Biochemist: This site on chondroitin polymerase, from the Bacteroidota/Chlorobiota group, mixes hydrophobic side chains with charges of both signs. How does a minibinder cover the greasy parts while accommodating the charges beside them?

The target sequence is: MQAKFPKFPVNTPAASVIISIYNKFNYLERVLAGFEQQSRTDFEVILADDGSNGETLAAIRQYQQQAPYPLRHVWHEDKGFRKTRIMNKAVVAAEASFLIFVDGDCIPHPRFVEEHLAHAREGVVLCGRRANLSDKLTHWLTPERIRQGALQHMTGRLLWDSVAGQSRDAEKAIYIRNSPLKPLFPQKFKGLLGCNFSLYKKDLLDINGFDERYEAPAAGEDTDPEYRLGWAGKKFVSVKNYAIQYHLYHKLLPRPEQSQRVLAQVLKERKAYSRYGIQQAGRESLS

The starting binder is: DDDDEDDRRRERRRIIAEIAFLLFLLLVLSIKIIRRNIRRRERRRNDDDDDDDDDDDRERKEEEEEEEDREDRAFIRRVRKLLIKKKKQLEKL

This is the structural model for those sequences.
């Protein structure tokens, strides 16, 4: 039995933020606190949960009781890496026509939702980047500090930590709307980053959502929609330095090399619409 | 008059602050490049004895890092051009 989504009696949100998660509520709490600090308030958040454990589920339920924005939780049993499958369920559940995709370890800048919405256009996929926080800065940036407004003053701290500490790509965190620095940041598409992109739901449905055959990380699950959206005639537009994210620190662990067999088939077939997406023959609709 | 002088002082301070930030940004980018080059040298020294899939991973990492180097060098050139422009603007005030 799937959890029911809460209904909000007022207005359809301008955006549905879909956050992919798996355990690690301590990181997720920082991300959720970042969404408490947004310049826009007319969005919903949907957690696309790839089978988090009971401790994480309980923490999410507790947070839902006090969340200052609509927060829905879409979960399925942990049967390995099935991120694309749960993201499709979240896409179906989304009430807004515009979707913003975020990972559970990427804190949004205070204008993150505003900037994605400001650039939104039918047939266009908006592609952002992220700055990588050091371990030290990740620990410093607690949910409490975020709620006290720390994200309003992150640029100088992050740039300094990239010199004196271990944060990386700190220049990706320089906000450039109405800035004399804007000429430093040409907007060129550099690939879809799965933790920071947005598009209208109808444009994603044109390709049948995400291909559900990807069952391991780094097996092509982010590259696949980039190719298929391109074959469907969608345009890719950079929102680098507008829709900014801060990526929380992870220890670098060796990953086994993953088979690219599914992606190789996709590239060979060159079909924008995947038959392994939201609508599949012999399967009831996701709801 | 006094209002015009206050406007010029405020504009001068703003440009000086922009120049200072651009110089700091050059430091940030320089450190980024230096650290990347150190990591690349350390990998090459440590990889001499490895024959198989590690060679393919090394080549992919090197291609990505070379693209990053090109982008960072281009970014530095843009920062330097803007810095020169702002210095000329300050001289006119």
């Amino acid at each position: 039995m799937q959890a029911k989504f809460p209904k909000f009696p007022v207005n359809t949100p301008a955006a549905s933020v879909i956050i992919s998660i798996y355990n690690k509520f301590n990181y997720l709490e920082r991300v959720l606190a970042g969404f408490e600090q947004q310049s826009r308030t007319d969005f919903e958040v949907i957690l696309a949960d790839d089978g988090s454990n009971g401790e994480t589920l309980a923490a999410i339920r507790q947070y839902q009781q006090q969340a200052p924005y609509p927060l829905r939780h879409v979960w399925h049993e942990d049967k390995g890496f099935r991120k694309t499958r749960i993201m499709n369920k979240a896409v179906v559940a989304a009430e807004a026509s515009f979707l913003i995709f975020v990972d559970g370890d990427c804190i949004p800048h205070p204008r993150f939702v505003e900037e994605h919405l400001a650039h939104a256009r039918e047939g266009v996929v908006l592609c952002g980047r992220r700055a990588n926080l050091s371990d030290k800065l990740t620990h410093w940036l607690t949910p409490e500090r975020i709620r006290q407004g720390a994200l309003q003053h992150m640029t100088g701290r992050l740039l300094w930590d990239s010199v004196a500490g271990q944060s990386r790509d700190a220049e990706k965190a320089i906000y450039i709307r109405n800035s004399p620095l804007k000429p430093l940041f040409p907007q060129k598409f550099k690939g879809l980053l799965g933790c920071n992109f947005s598009l209208y739901k109808k444009d994603l449905l044109d390709i049948n959502g995400f291909d559900e055959r990807y069952e391991a990380p780094a097996a092509g699950e982010d590259t696949d929609p980039e190719y298929r959206l391109g074959w469907a005639g969608k345009k890719f537009v950079s929102v680098k330095n507008y829709a900014i994210q801060y990526h929380l620190y992870h220890k670098l662990l060796p990953r086994p090399e993953q088979s690219q067999r599914v992606l190789a088939q996709v590239l060979k077939e060159r079909k924008a619409y995947s038959r392994y997406g939201i609508q599949q023959a012999g399967r009831e609709s996701l709801s | 008059d006094d209002d015009d002088e206050d406007d010029r002082r405020r504009e001068r301070r703003r440009i000086i602050a922009e120049i200072a930030f651009l110089l700091f940004l050059l430091l940030v980018l320089s450190i980024k490049i230096i650290r990347r080059n150190i990591r690349r040298r350390e990998r090459r020294r440590n990889d001499d004895d490895d024959d198989d899939d590690d060679d393919d991973d090394r080549e992919r990492k090197e291609e990505e890092e070379e693209e990053e180097d090109r982008e960072d060098r281009a970014f530095i050139r843009r920062v330097r051009k803007l810095l020169i422009k702002k210095k000329k603007q300050l001289e006119k005030l």

Structural biologist: It begins by laying two helices against the site, the first around target Leu159 and Val163, the second around target Leu184. None of these binders has been made or assayed, so structures and outcomes alike are predictions.

Biochemist: What happens with the binder substitutions D57L and F75L?

Structural biologist: In the second helix, Asp57 sits near target Glu257, and Phe75 rests against target Glu171, Leu184 and Phe185. The mutant ranks better and becomes the working design. Leu57 meets target Gln260, while Leu75 keeps the two hydrophobic partners. Relief of charge repulsion may help, as may the fit of leucine at 75, but their effects cannot be separated.

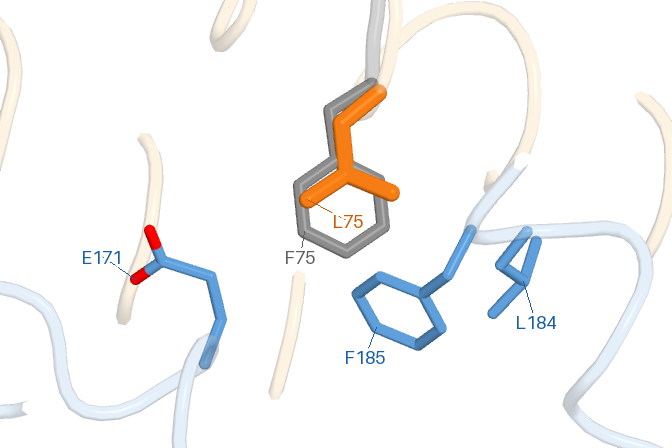
Binder F75L beside target Glu171, Leu184 and Phe185, with the old side chain gray, the new one orange and target residues blue. Each close-up shows one of several predicted models, with close polar atoms joined by dashes; the text counts only contacts that most of the models share.

Biochemist: And V28A with R35P, in the first helix?

Structural biologist: Val28 lies against target Leu159 and Val163, and Arg35 hydrogen-bonds to the backbone of target Ser162, Val163 and Gly165. The modelled interaction gets weaker, so neither substitution is kept. Ala28 only grazes the target, Pro35 has no lasting contact, and the binder shifts. Alanine probably fills the space poorly, and proline may distort the helix.

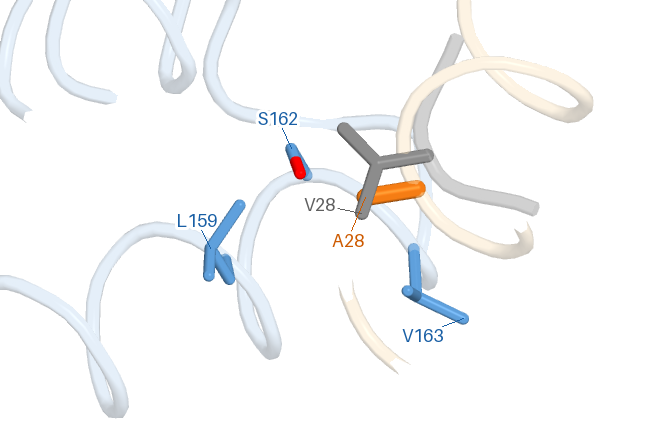
Binder V28A with target Leu159, Ser162 and Val163.

Biochemist: What about V28M with R78M?

Structural biologist: Val28 again starts on target Leu159 and Val163. Arg78, in the second helix, contacts target Leu184 and Pro186 and hydrogen-bonds to that leucine's backbone. This is a large predicted loss, and the pair is dropped. Met28 keeps valine's partners and reaches target Glu171, while Met78 retains only the Leu184 packing. Methionine cannot donate arginine's hydrogen bond and may crowd position 28; either could contribute.

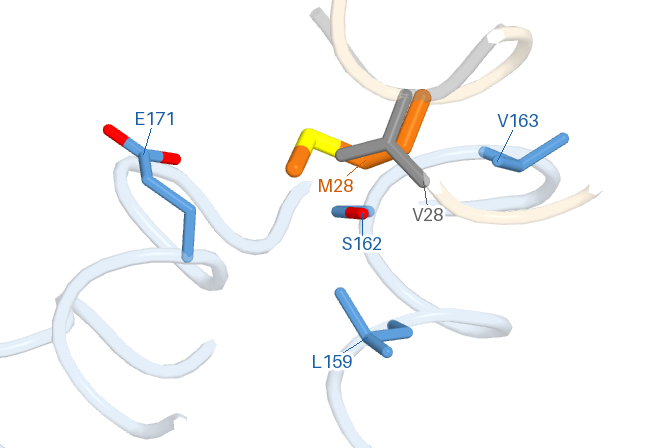
Binder V28M among target Leu159, Ser162, Val163 and Glu171.

Biochemist: How do L57A and R60M fare?

Structural biologist: In the second helix, Leu57 touches target Gln260 and Arg60 brushes target Thr223. The mutant ranks about level with the working design, which stays. Neither new residue holds a contact, suggesting that leucine's packing at 57 is dispensable.

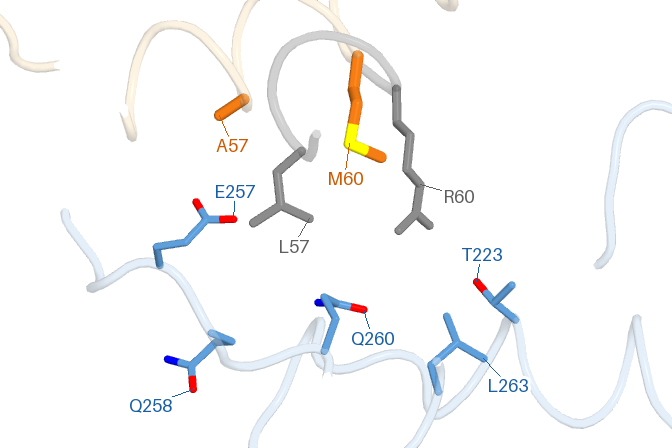
Binder L57A and R60M with target Thr223, Glu257, Gln258, Gln260 and Leu263.

Biochemist: What do I31Q and E71F do?

Structural biologist: Ile31, in the first helix, sits on target Val163, and Glu71, in the second, lies along target Lys190. The mutant scores below the working design and is set aside. Gln31 makes only faint contact, Phe71 still meets the lysine, and the binder moves, with its Glu67 losing a salt bridge to that lysine. An aromatic ring may suit this charged spot less than an acid does, though the substitution is not isolated.

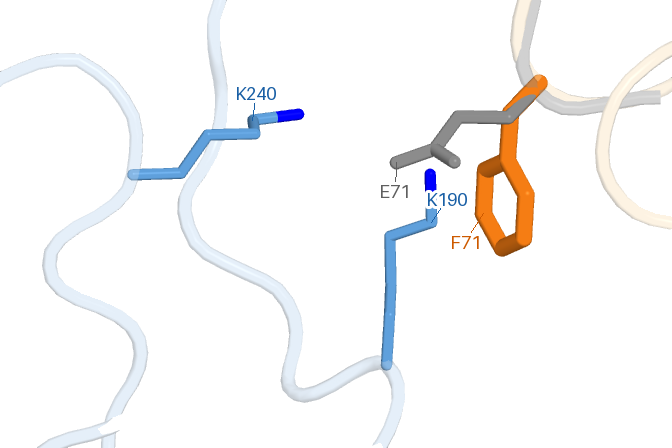
Binder E71F with target Lys190 and Lys240.

Biochemist: Suppose the substitutions are R60H and L75M?

Structural biologist: Arg60 skims target Thr223, and Leu75 rests on target Leu184 and Phe185. The ranking hardly moves, and neither is adopted. His60 has no stable partner, while Met75 contacts target Glu171 and Phe185. Position 75 seems to accept more than one hydrophobic shape.

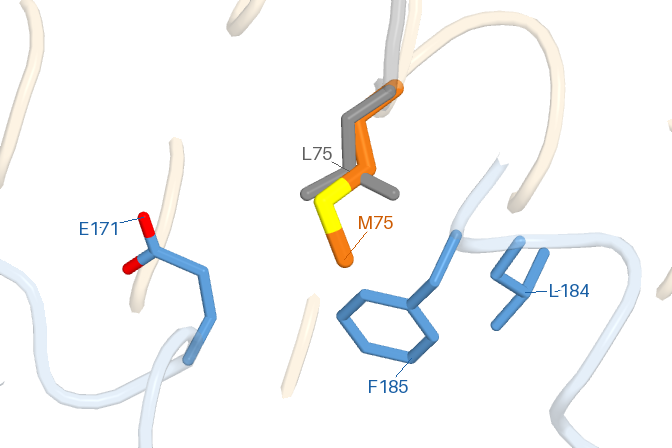
Binder L75M beside target Glu171, Leu184 and Phe185.

Biochemist: What comes of R78K with L82E?

Structural biologist: Arg78 bonds to the backbone of target Leu184 and touches target Pro186. Leu82, a helical turn along, also leans on that leucine. The mutant ranks lower and is discarded. Lys78 keeps only the Leu184 packing, and Glu82 loses steady contact. Positive charge alone may not replace arginine's hydrogen-bonding geometry, and a carboxylate is probably a poor neighbor for leucine.

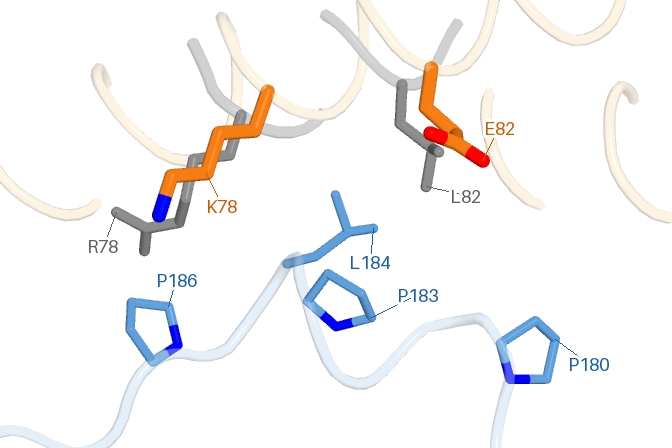
Binder R78K and L82E with target Pro180, Pro183, Leu184 and Pro186.

Biochemist: And R35K with E71D?

Structural biologist: Arg35 bonds to the target backbone at Ser162, Val163 and Gly165, while Glu71 lies against target Lys190. There is no clear predicted change, so the working design stands. Lys35 keeps the bonds to target Ser162 and Gly165, and Asp71 forms a salt bridge with target Lys190. Both appear to preserve enough of the original chemistry.

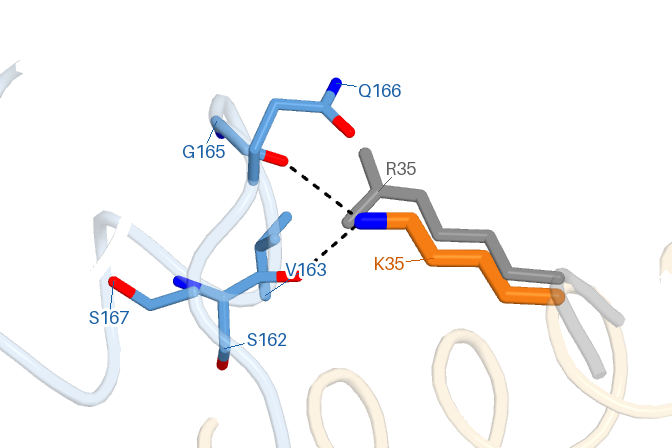
Binder R35K with target Ser162, Val163, Gly165, Gln166 and Ser167.

Biochemist: How about E18L and L82M?

Structural biologist: Glu18, in the first helix, just reaches target Pro180, and Leu82 sits against target Leu184. The modelled interaction gets stronger, and both substitutions join the working design. Leu18 lightly touches target Pro180 and Leu181, while Met82 spans target Pro183 and Leu184. The longer, flexible methionine may cover this nonpolar patch better, and removing a nearby acid could also help.

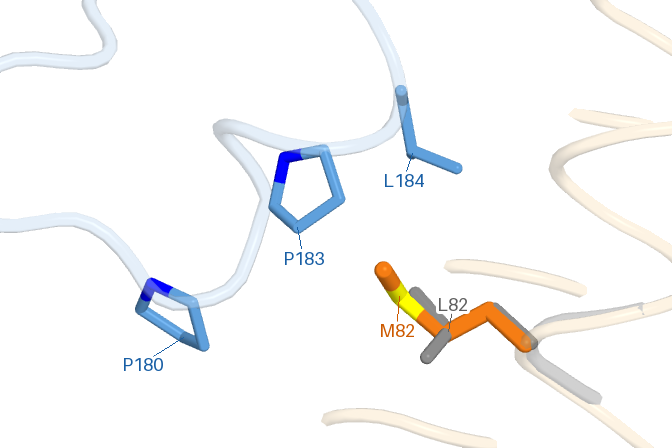
Binder L82M beside target Pro180, Pro183 and Leu184.

Biochemist: What follows from D54Q and V79T?

Structural biologist: Asp54, in a binder loop, is near target Glu257, and Val79, in the second helix, contacts target Leu184. The mutant scores about the same and is not retained. Gln54 has no regular partner, and Thr79 only grazes the leucine. Reduced repulsion might offset looser packing, or both effects may be small.

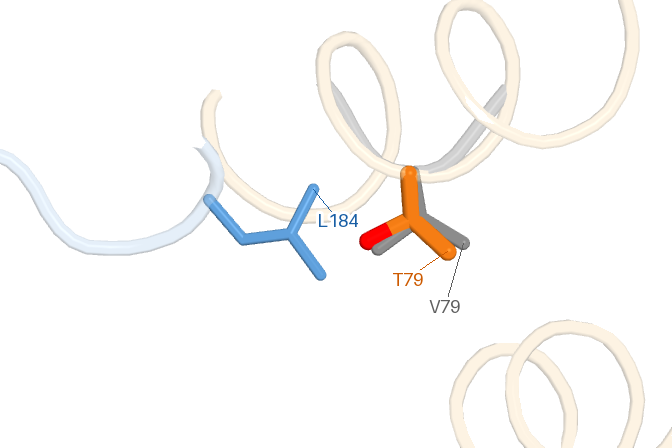
Binder V79T beside target Leu184.

Biochemist: What if D54Q comes with K32Q?

Structural biologist: Asp54 again neighbors target Glu257. Lys32, in the first helix, forms salt bridges with target Asp169 and Glu171 but lies near target Lys172. The ranking is essentially unchanged, and the working design stays. Gln54 makes no lasting contact, while Gln32 hydrogen-bonds to target Glu171 and the backbone of target Asp169 and Ala170. Those bonds, with less repulsion, plausibly compensate for the salt bridges.

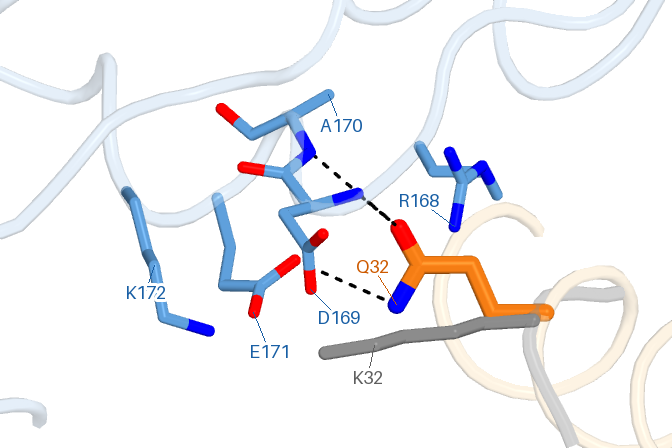
Binder K32Q with target Arg168, Asp169, Ala170, Glu171 and Lys172.

Biochemist: Where do F21L and L29M land?

Structural biologist: In the first helix, Phe21 lies against target Leu159, Ile174 and Leu181, and Leu29 against target Glu171. The mutant ranks alongside the working design without replacing it. Leu21 keeps only target Leu181, and Met29 stays on the glutamate. The contacts do not explain why the lost packing costs so little.

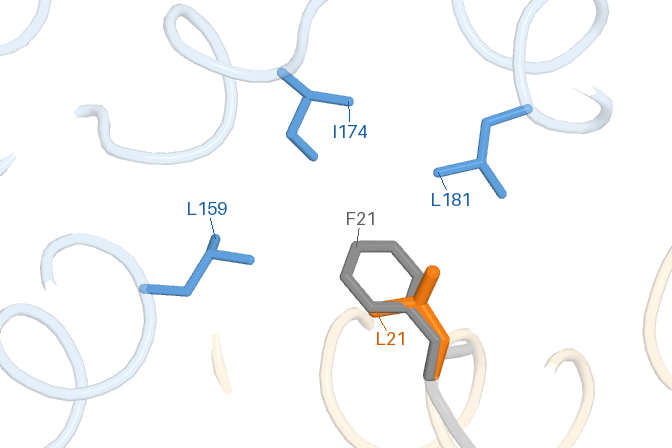
Binder F21L with target Leu159, Ile174 and Leu181.

Biochemist: What about I31S with V79T?

Structural biologist: Ile31 rests on target Val163, and Val79 on target Leu184. No clear predicted gain or loss results, and neither is carried forward. Both new side chains merely brush those partners, while binder Arg35 adds a backbone bond to target Ala164. These positions seem to tolerate small polar residues.

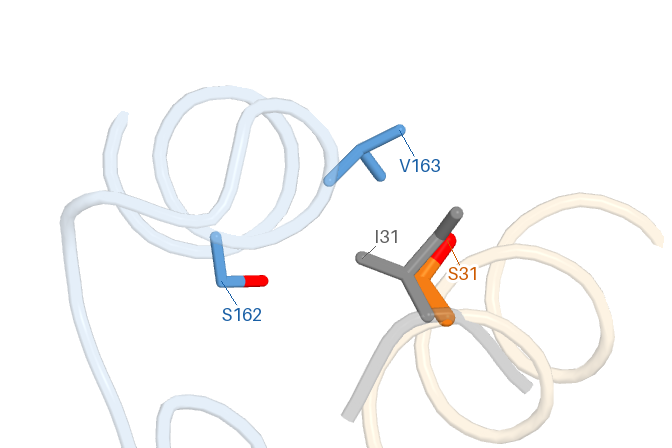
Binder I31S beside target Ser162 and Val163.

Biochemist: And I31S with R35H?

Structural biologist: Ile31 starts on target Val163, with Arg35 bonded to the backbone around it. The modelled interaction is about as strong, leaving the working design in place. Ser31 touches that valine and hydrogen-bonds to its backbone, while His35 lies against target Ala164 and Gly165. Arginine's bonds look replaceable here, perhaps because the new contacts compensate.

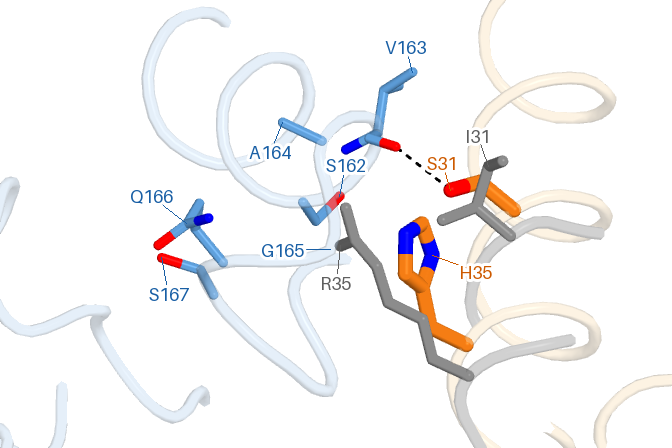
Binder R35H and I31S along target Ser162 through Ser167.

Biochemist: What happens with K32Q and D53A?

Structural biologist: Lys32 pairs with target Asp169 and Glu171, whereas Asp53, in the binder loop, has no steady partner. The mutant ranks much the same and is not taken up. Ala53 remains uninvolved, and Gln32 hydrogen-bonds to target Glu171 and the backbone of target Asp169. A neutral donor again appears sufficient at 32.

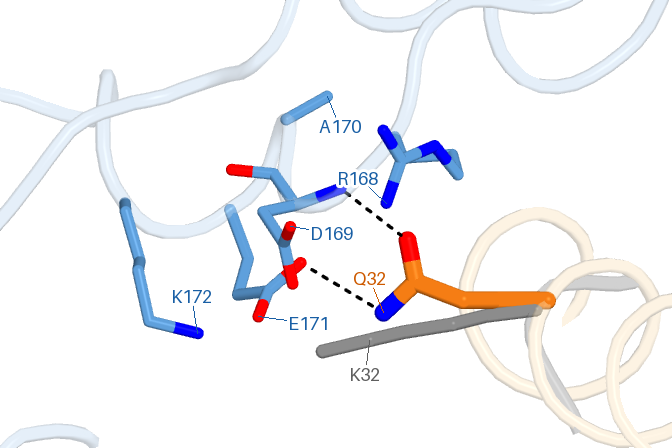
Binder K32Q beside target Arg168 through Lys172.

Biochemist: How does I31S do with D54Q?

Structural biologist: Ile31 contacts target Val163, and Asp54 sits near target Glu257. The mutant scores about even with the working design, which is retained. Ser31 touches the valine and bonds to its backbone, Gln54 holds no contact, and binder Phe24 and Lys32 lose some packing. The new bond may balance those losses.

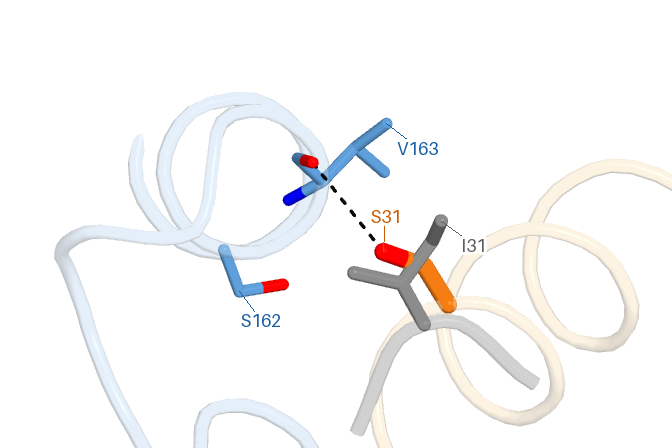
Binder I31S with target Ser162 and Val163.

Biochemist: Which design is best overall?

Structural biologist: The one carrying E18L, D57L, F75L and L82M. It ranks higher than the start, and its interface is predicted with confidence.

Its sequence is: DDDDEDDRRRERRRIIALIAFLLFLLLVLSIKIIRRNIRRRERRRNDDDDDDDDDDLRERKEEEEEEEDREDRALIRRVRKMLIKKKKQLEKL

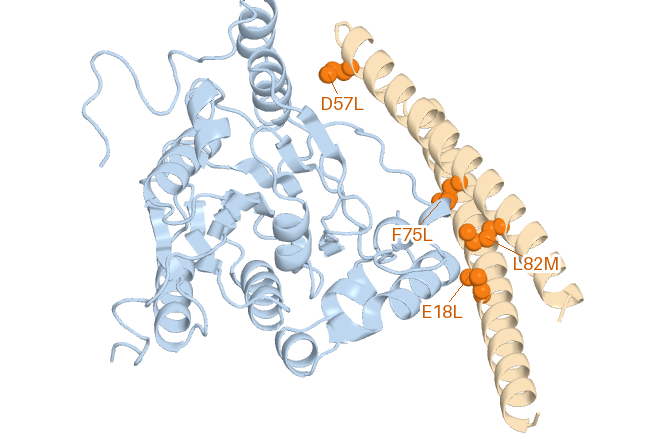
The whole final complex, with the target pale blue, the binder pale orange and side chains that differ from the start as orange spheres.

Biochemist: So what does this target want from a binder?

Structural biologist: The predictions favor two hydrophobic faces with polar edges. On the first helix, Phe21, Phe24, Leu25, Leu27 and Val28 together cover target Leu159, Trp160, Val163, Ile174 and Leu181. Valine looks preferable at 28, while 21 tolerates leucine and 31 serine. Lysine or glutamine at 32 serves the target's acids, and 35 accepts arginine, lysine or, alongside Ser31, histidine.

On the second helix, they favor leucine or methionine at 75, methionine at 82 and arginine at 78, all around target Leu184, with an acid at 71 facing target Lys190. An uncharged residue seems to suit 57, near target Glu257.

They argue against alanine or methionine at 28, proline at 35, losing the Arg78 backbone bond, an acid at 82, and Gln31 combined with Phe71. Each preference comes from paired substitutions, so the share of any single residue remains an inference.